A phenylalanine on a helix of the target, flanked by arginines, marks the site where this 81-residue helical minibinder sits. The target is a signal transduction and transcription protein from the Streptococcus anginosus group, or possibly one domain of it. All structures and binding outcomes here are computed, not measured.

Target sequence: MEIMMTSKNPLSNQETLVLKVAAAGVPSKEIAQKRYLSHGTVRNYMSSILTKSAAENRFEAVRIAQENGWL

Starting binder: SAEALLEDTKDFVTPVNSLTNNPSTDIRVYLPLILADYRILVRLAKEEIATTKSKDIRKRLTKRLSEMATAVAKAKAKAAQ

Co-folded model of the target and the binder:
Amino acid sequence: MEIMMTSKNPLSNQETLVLKVAAAGVPSKEIAQKRYLSHGTVRNYMSSILTKSAAENRFEAVRIAQENGWL
Amino acid sequence: SAEALLEDTKDFVTPVNSLTNNPSTDIRVYLPLILADYRILVRLAKEEIATTKSKDIRKRLTKRLSEMATAVAKAKAKAAQ
């Protein structure tokens, strides 16, 4: 049985970048602008992040990602 | 767009209320990030309210501002318990 304090990062490179910026408190509008993405595209990344992290919301996703060392 | 902002503000209100109402959650862990998002969303909503020509958008965002403020107040109150 293997129980790890960190796990393989299930997020894509783009998803990891979006979540890093959200965890640093950078606004979604600024994320979209710096990444040449619409707000809707950023929100789609966030939806995928929630699914992959098994989080119910983005606040939990940030915590889960930090605890697992994905960021 | 105004519709994207309405969606973003709803996606603030719902999970903040859920976290506040969850007895297994220490809301203090989340409060700094909640407040950071709140400040930005309030600024964006107020900017859109001030510039939009749509009475419908203005009304909906004004109501959303109230909903966000209520959600934050409840989160803060729980954090103080």

Binder helices 1 and 2 surround that phenylalanine, target F59. Each variant is built on and compared with the template, meaning the best design so far.

## Variant 1: E7D and D8Y

On binder helix 1, E7 and D8 both form salt bridges with target R43. The variant underperforms in silico. D7 hydrogen-bonds to target H39, and Y8 lies against target P27, S28 and H39. Losing both bridges may be the cost, though the two replacements cannot be judged separately.

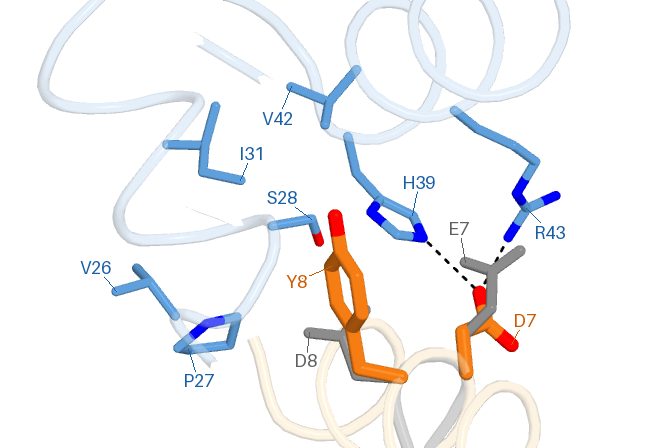
E7D and D8Y near target P27, S28, H39 and R43, with the old binder laid onto the new pose (old side chains gray, new orange, target blue). The close-ups each come from a single predicted structure, whose polar contacts are dashed; the description keeps to bonds found in a majority of the models.

## Variant 2: L33Q and I34V

On helix 2, L33 touches target F59 and V62, and I34 also meets F59. The pair is predicted to be severely damaging. No reliable pose emerges, perhaps because a polar amide and a shorter side chain cover this hydrophobic patch poorly.

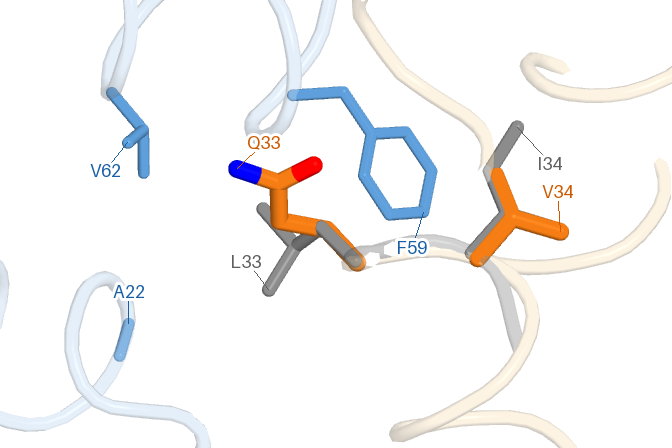
L33Q and I34V laid onto the earlier pose, beside target A22, F59 and V62.

## Variant 3: P15D

P15, within helix 1, rests against target N57 and F59. Aspartate strongly outperforms it in silico and enters the template. D15 touches the same residues, while binder A4 gains target K29 and binder D8 loses its bridge to target R43. Removing a proline may regularize the helix and let it settle differently.

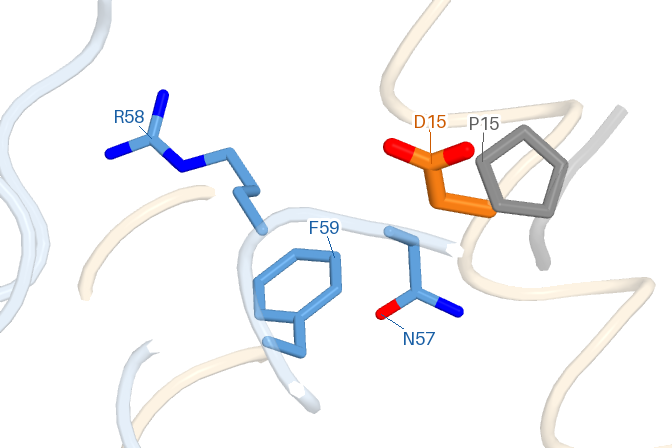
P15D beside target N57, R58 and F59.

## Variant 4: D15H and Y30F

Binder D15 contacts target N57 and F59, and Y30 on helix 2 spans target F59, E60 and R63. The prediction is a large loss. Without a trustworthy pose, contacts cannot show whether the bulkier histidine, the missing hydroxyl or both are responsible.

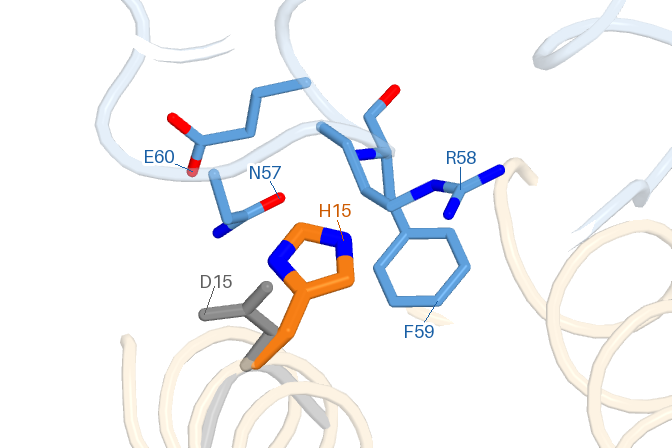
D15H laid onto the earlier pose, near target N57, F59 and E60.

## Variant 5: I40N and L44E

Along helix 2, I40 touches target P27 and L44 touches target E30. Replacing both is predicted to be advantageous, and this becomes the template. N40 keeps the proline contact and hydrogen-bonds to the backbone of target G25. E44 pairs with target K29 but sits near the like-charged E30. Either new polar interaction could explain the gain.

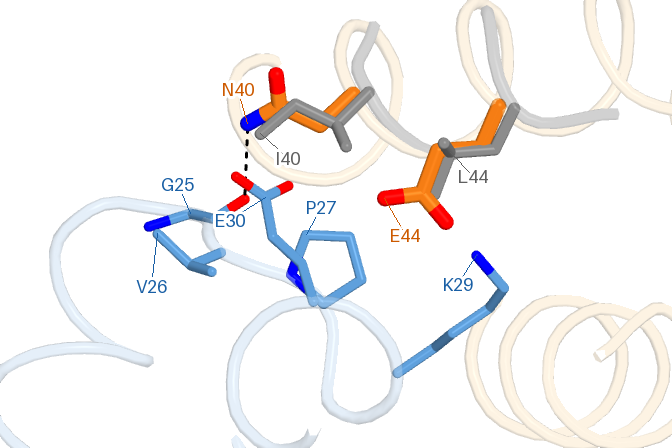
I40N and L44E beside target G25, P27, K29 and E30.

## Variant 6: E7N and F12L

Binder E7 hydrogen-bonds to target H39 and bridges to target R43, while F12 leans on target F59. In silico, this variant underperforms badly. N7 only grazes target R43, and although L12 still reaches F59, binder V16 no longer does. A looser enclosure of the ring may contribute.

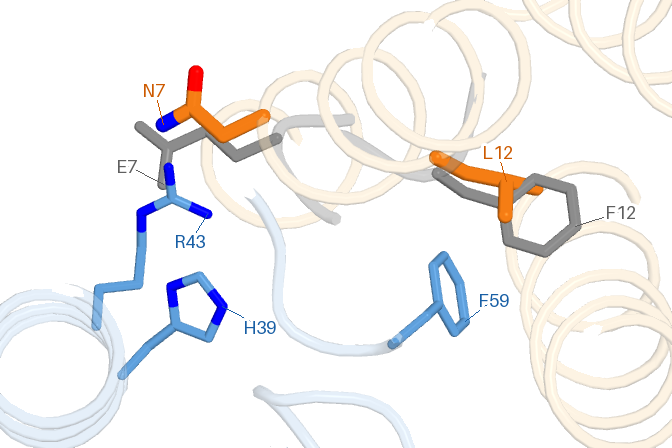
E7N and F12L with target H39, R43 and F59.

## Variant 7: E44D

Binder E44 forms a salt bridge with target K29, close to target E30. Shortening it is predicted to be tolerated, and the template stays. D44 loses the bridge and remains near E30, suggesting that this ion pair is worth little.

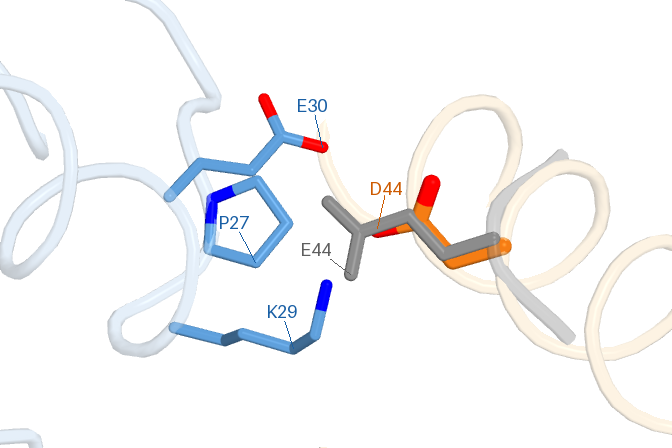
E44D near target P27, K29 and E30.

## Variant 8: V29L and E44L

On helix 2, V29 touches target R63, and E44 lies by target K29 and E30. The double leucine variant outperforms the template in silico and replaces it. L29 keeps the arginine contact, and L44 rests on target P27 and E30. Trading charge repulsion for nonpolar contact plausibly helps, though L29 may share the credit.

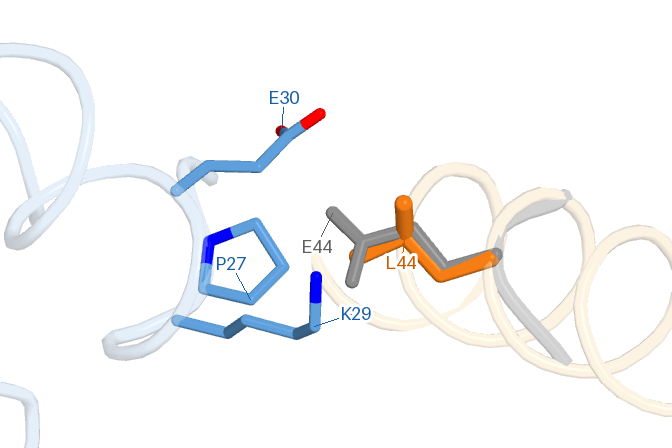
E44L near target P27, K29 and E30.

## Variant 9: S18G and N40R

S18 on helix 1 brushes target E56, while N40 engages target G25 and P27. These replacements are predicted to be highly damaging. G18 has no lasting contact, and R40 merely skims target A24. The backbone hydrogen bond is gone, and glycine may also loosen the helix.

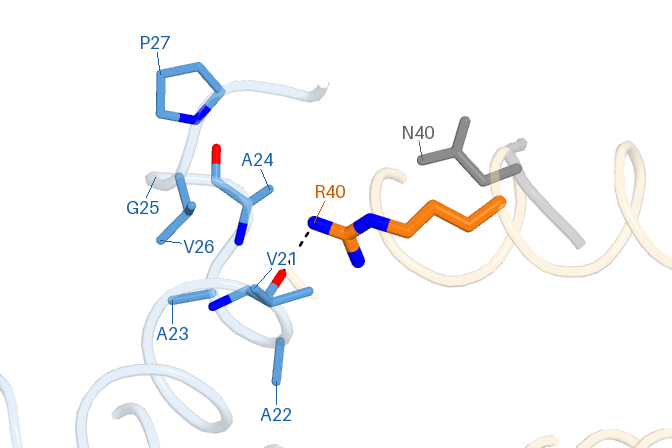
N40R beside target A24, G25 and P27.

## Variant 10: D8Y and L44E

Binder D8 now hydrogen-bonds to target H39 and the backbone of target S28 and K29, while L44 covers target P27 and E30. The variant falls far below the template in silico. Y8 reaches target A22, V42 and R58, and E44 moves to target H39. Such different partners suggest a displaced binder, possibly because tyrosine cannot reproduce aspartate's compact hydrogen bonding.

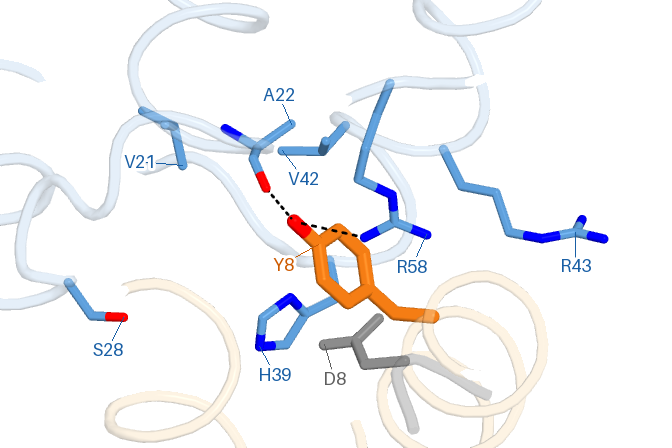
D8Y among target A22, H39, V42 and R58.

## Variant 11: L19A and A36G

L19 on helix 1 lies against target F59 and E60, and A36 on helix 2 lightly meets target A24 and G25. Trimming both is predicted to be very damaging. A19 scarcely reaches target N57 and F59, and G36 holds no contact. Lost packing and a more flexible helix are both plausible causes.

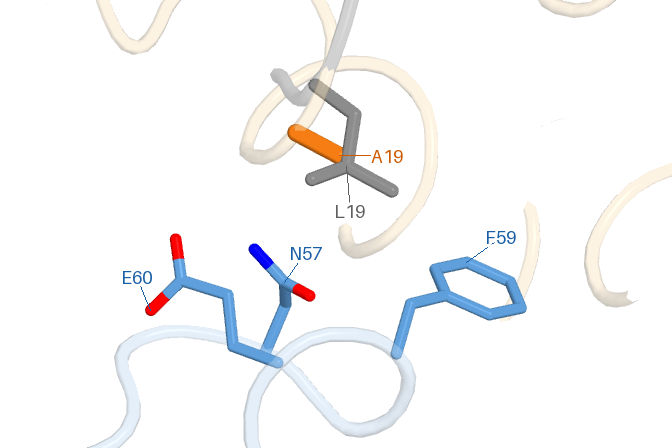
L19A beside target N57, F59 and E60.

## Variant 12: D8N and R43Y

Binder D8 hydrogen-bonds to target S28, K29 and H39, and the binder's own R43, on helix 2, pairs with target E30. This variant underperforms by a wide margin in silico. Its placement is uncertain, so the cause is too, but each replacement removes a charge that had a partner.

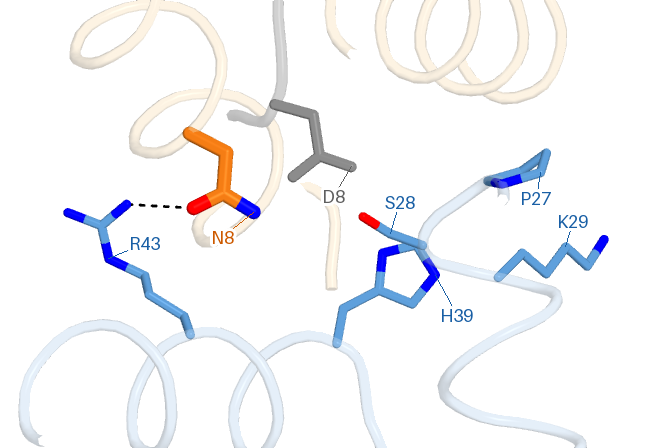
D8N near target S28, K29 and H39.

## Variant 13: S18G and N40I

Binder S18 sits at the edge of target E56, and N40 bonds to the target G25 backbone beside P27. The combination is predicted to be damaging. G18 makes no stable contact, and I40 touches P27 without the hydrogen bond, while binder L44 loses P27. Since variant 9 shares S18G and fares worse, isoleucine appears to suit this loop better than arginine.

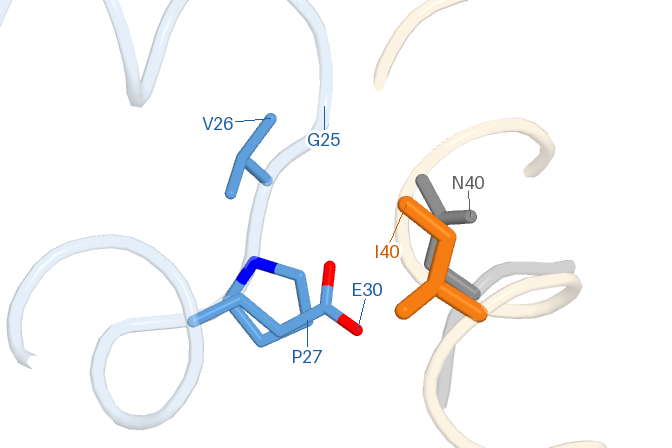
N40I beside target G25, V26 and P27.

## Variant 14: E7Q

Binder E7 has a hydrogen bond to target H39 and a salt bridge to target R43. Glutamine is tolerated in silico but is not carried forward. Q7 lies against both residues without either bond, which implies that the charge is dispensable here.

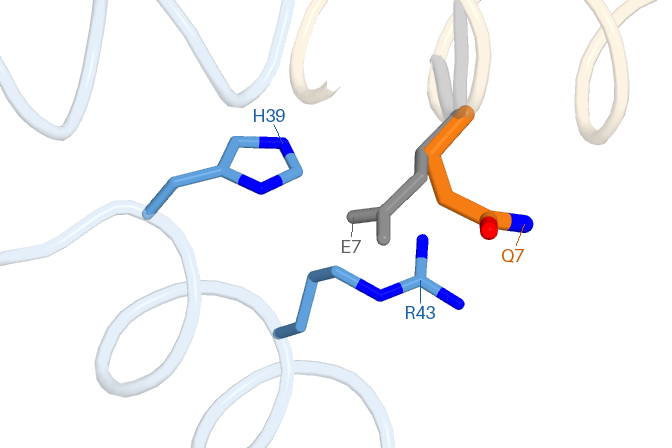
E7Q with target H39 and R43.

## Variant 15: Y30I

Binder Y30 stretches across target F59, E60 and R63. This single replacement is predicted to do major damage. I30 retains F59 and R63 but misses E60, so the patch probably needs the reach of tyrosine's ring, its hydroxyl or both.

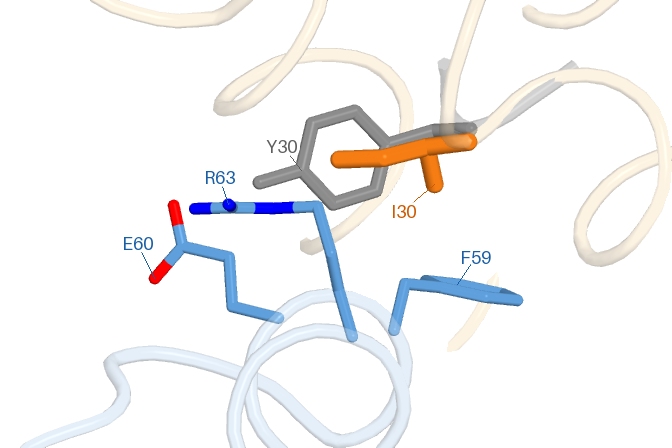
Y30I against target F59, E60 and R63.

## Variant 16: D37T and L61A

D37 on helix 2 adjoins target F59, whereas L61 on helix 3 has no persistent target contact. The pair is advantageous in silico and joins the template. T37 touches target G25 as well as F59, and A61 stays off the interface. An uncharged side chain may sit more comfortably beside the ring, but an indirect effect of A61 cannot be excluded.

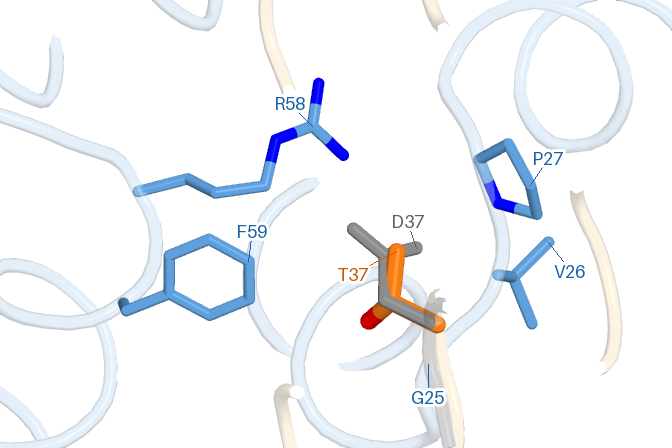
D37T near target G25, R58 and F59.

## Variant 17: L29A and A36I

Binder L29 contacts target R63, and A36 just reaches target A24 and G25. Predicted binding is about unchanged, so the template stands. A29 still meets R63, I36 remains marginal, and binder T37 loses G25. Size seems to matter little at either position, unless the effects cancel.

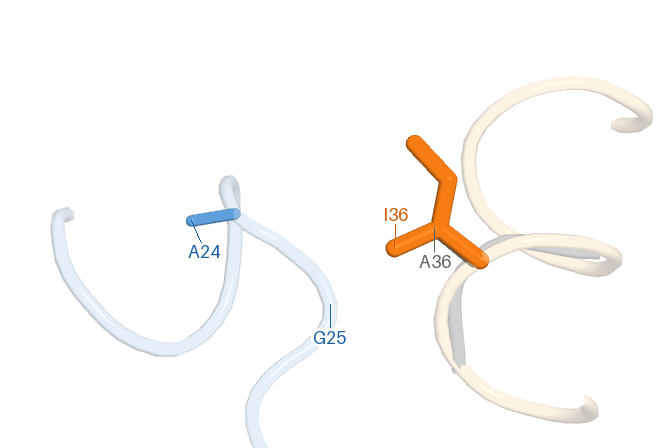
A36I beside target A24 and G25.

## Variant 18: E7R and L33I

Binder E7 touches target H39 and pairs with target R43, while L33 nestles among target A23, F59 and V62. Together the replacements are predicted to be tolerated, and the template is kept. Both new side chains retain their neighbors, although R7 puts a like charge near target R43. Isoleucine presumably preserves the hydrophobic fit.

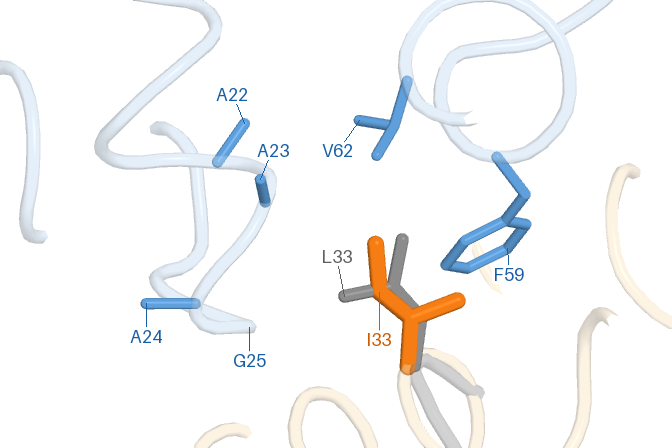
L33I among target A23, F59 and V62.

## The resulting design

Variant 16 is the best overall and far outperforms the starting binder in silico, with a confidently modelled interface. It carries P15D, V29L, D37T, I40N and L61A, and position 44 is back to leucine.

Final binder: SAEALLEDTKDFVTDVNSLTNNPSTDIRLYLPLILATYRNLVRLAKEEIATTKSKDIRKRATKRLSEMATAVAKAKAKAAQ

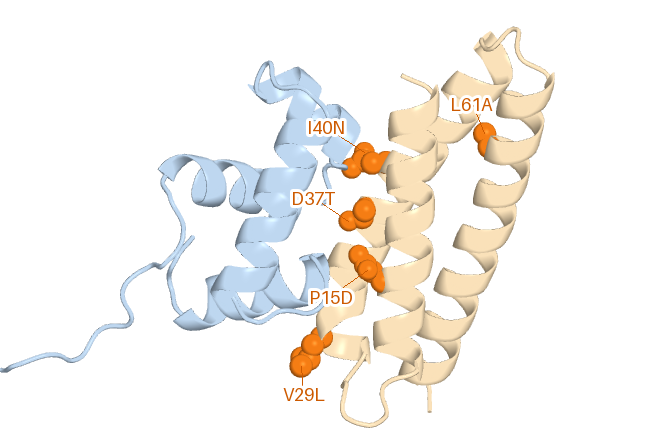
The final complex, with the target pale blue, the binder pale orange and side chains that differ from the start as orange spheres.

## What this target wants

The predictions favor a hydrophobic collar around target F59, built from binder F12, V16, L19, Y30, L33 and I34. Single replacements give the firmest evidence: tyrosine is much preferred to isoleucine at 30, and aspartate to proline at 15.

Paired replacements suggest that the target's exposed backbone suits short polar side chains, with binder D8 at target S28 and K29 and binder N40 at target G25. They also point to threonine at binder position 37 and leucine at 44, over target P27. Binder position 7 accepts long side chains of differing charge, and 29 and 36 appear to allow some variation.

The predictions argue against shrinking the collar's side chains or making them polar, putting tyrosine at 8 or arginine at 40, and introducing glycine into the interface helices, although most of these warnings rest on combined replacements.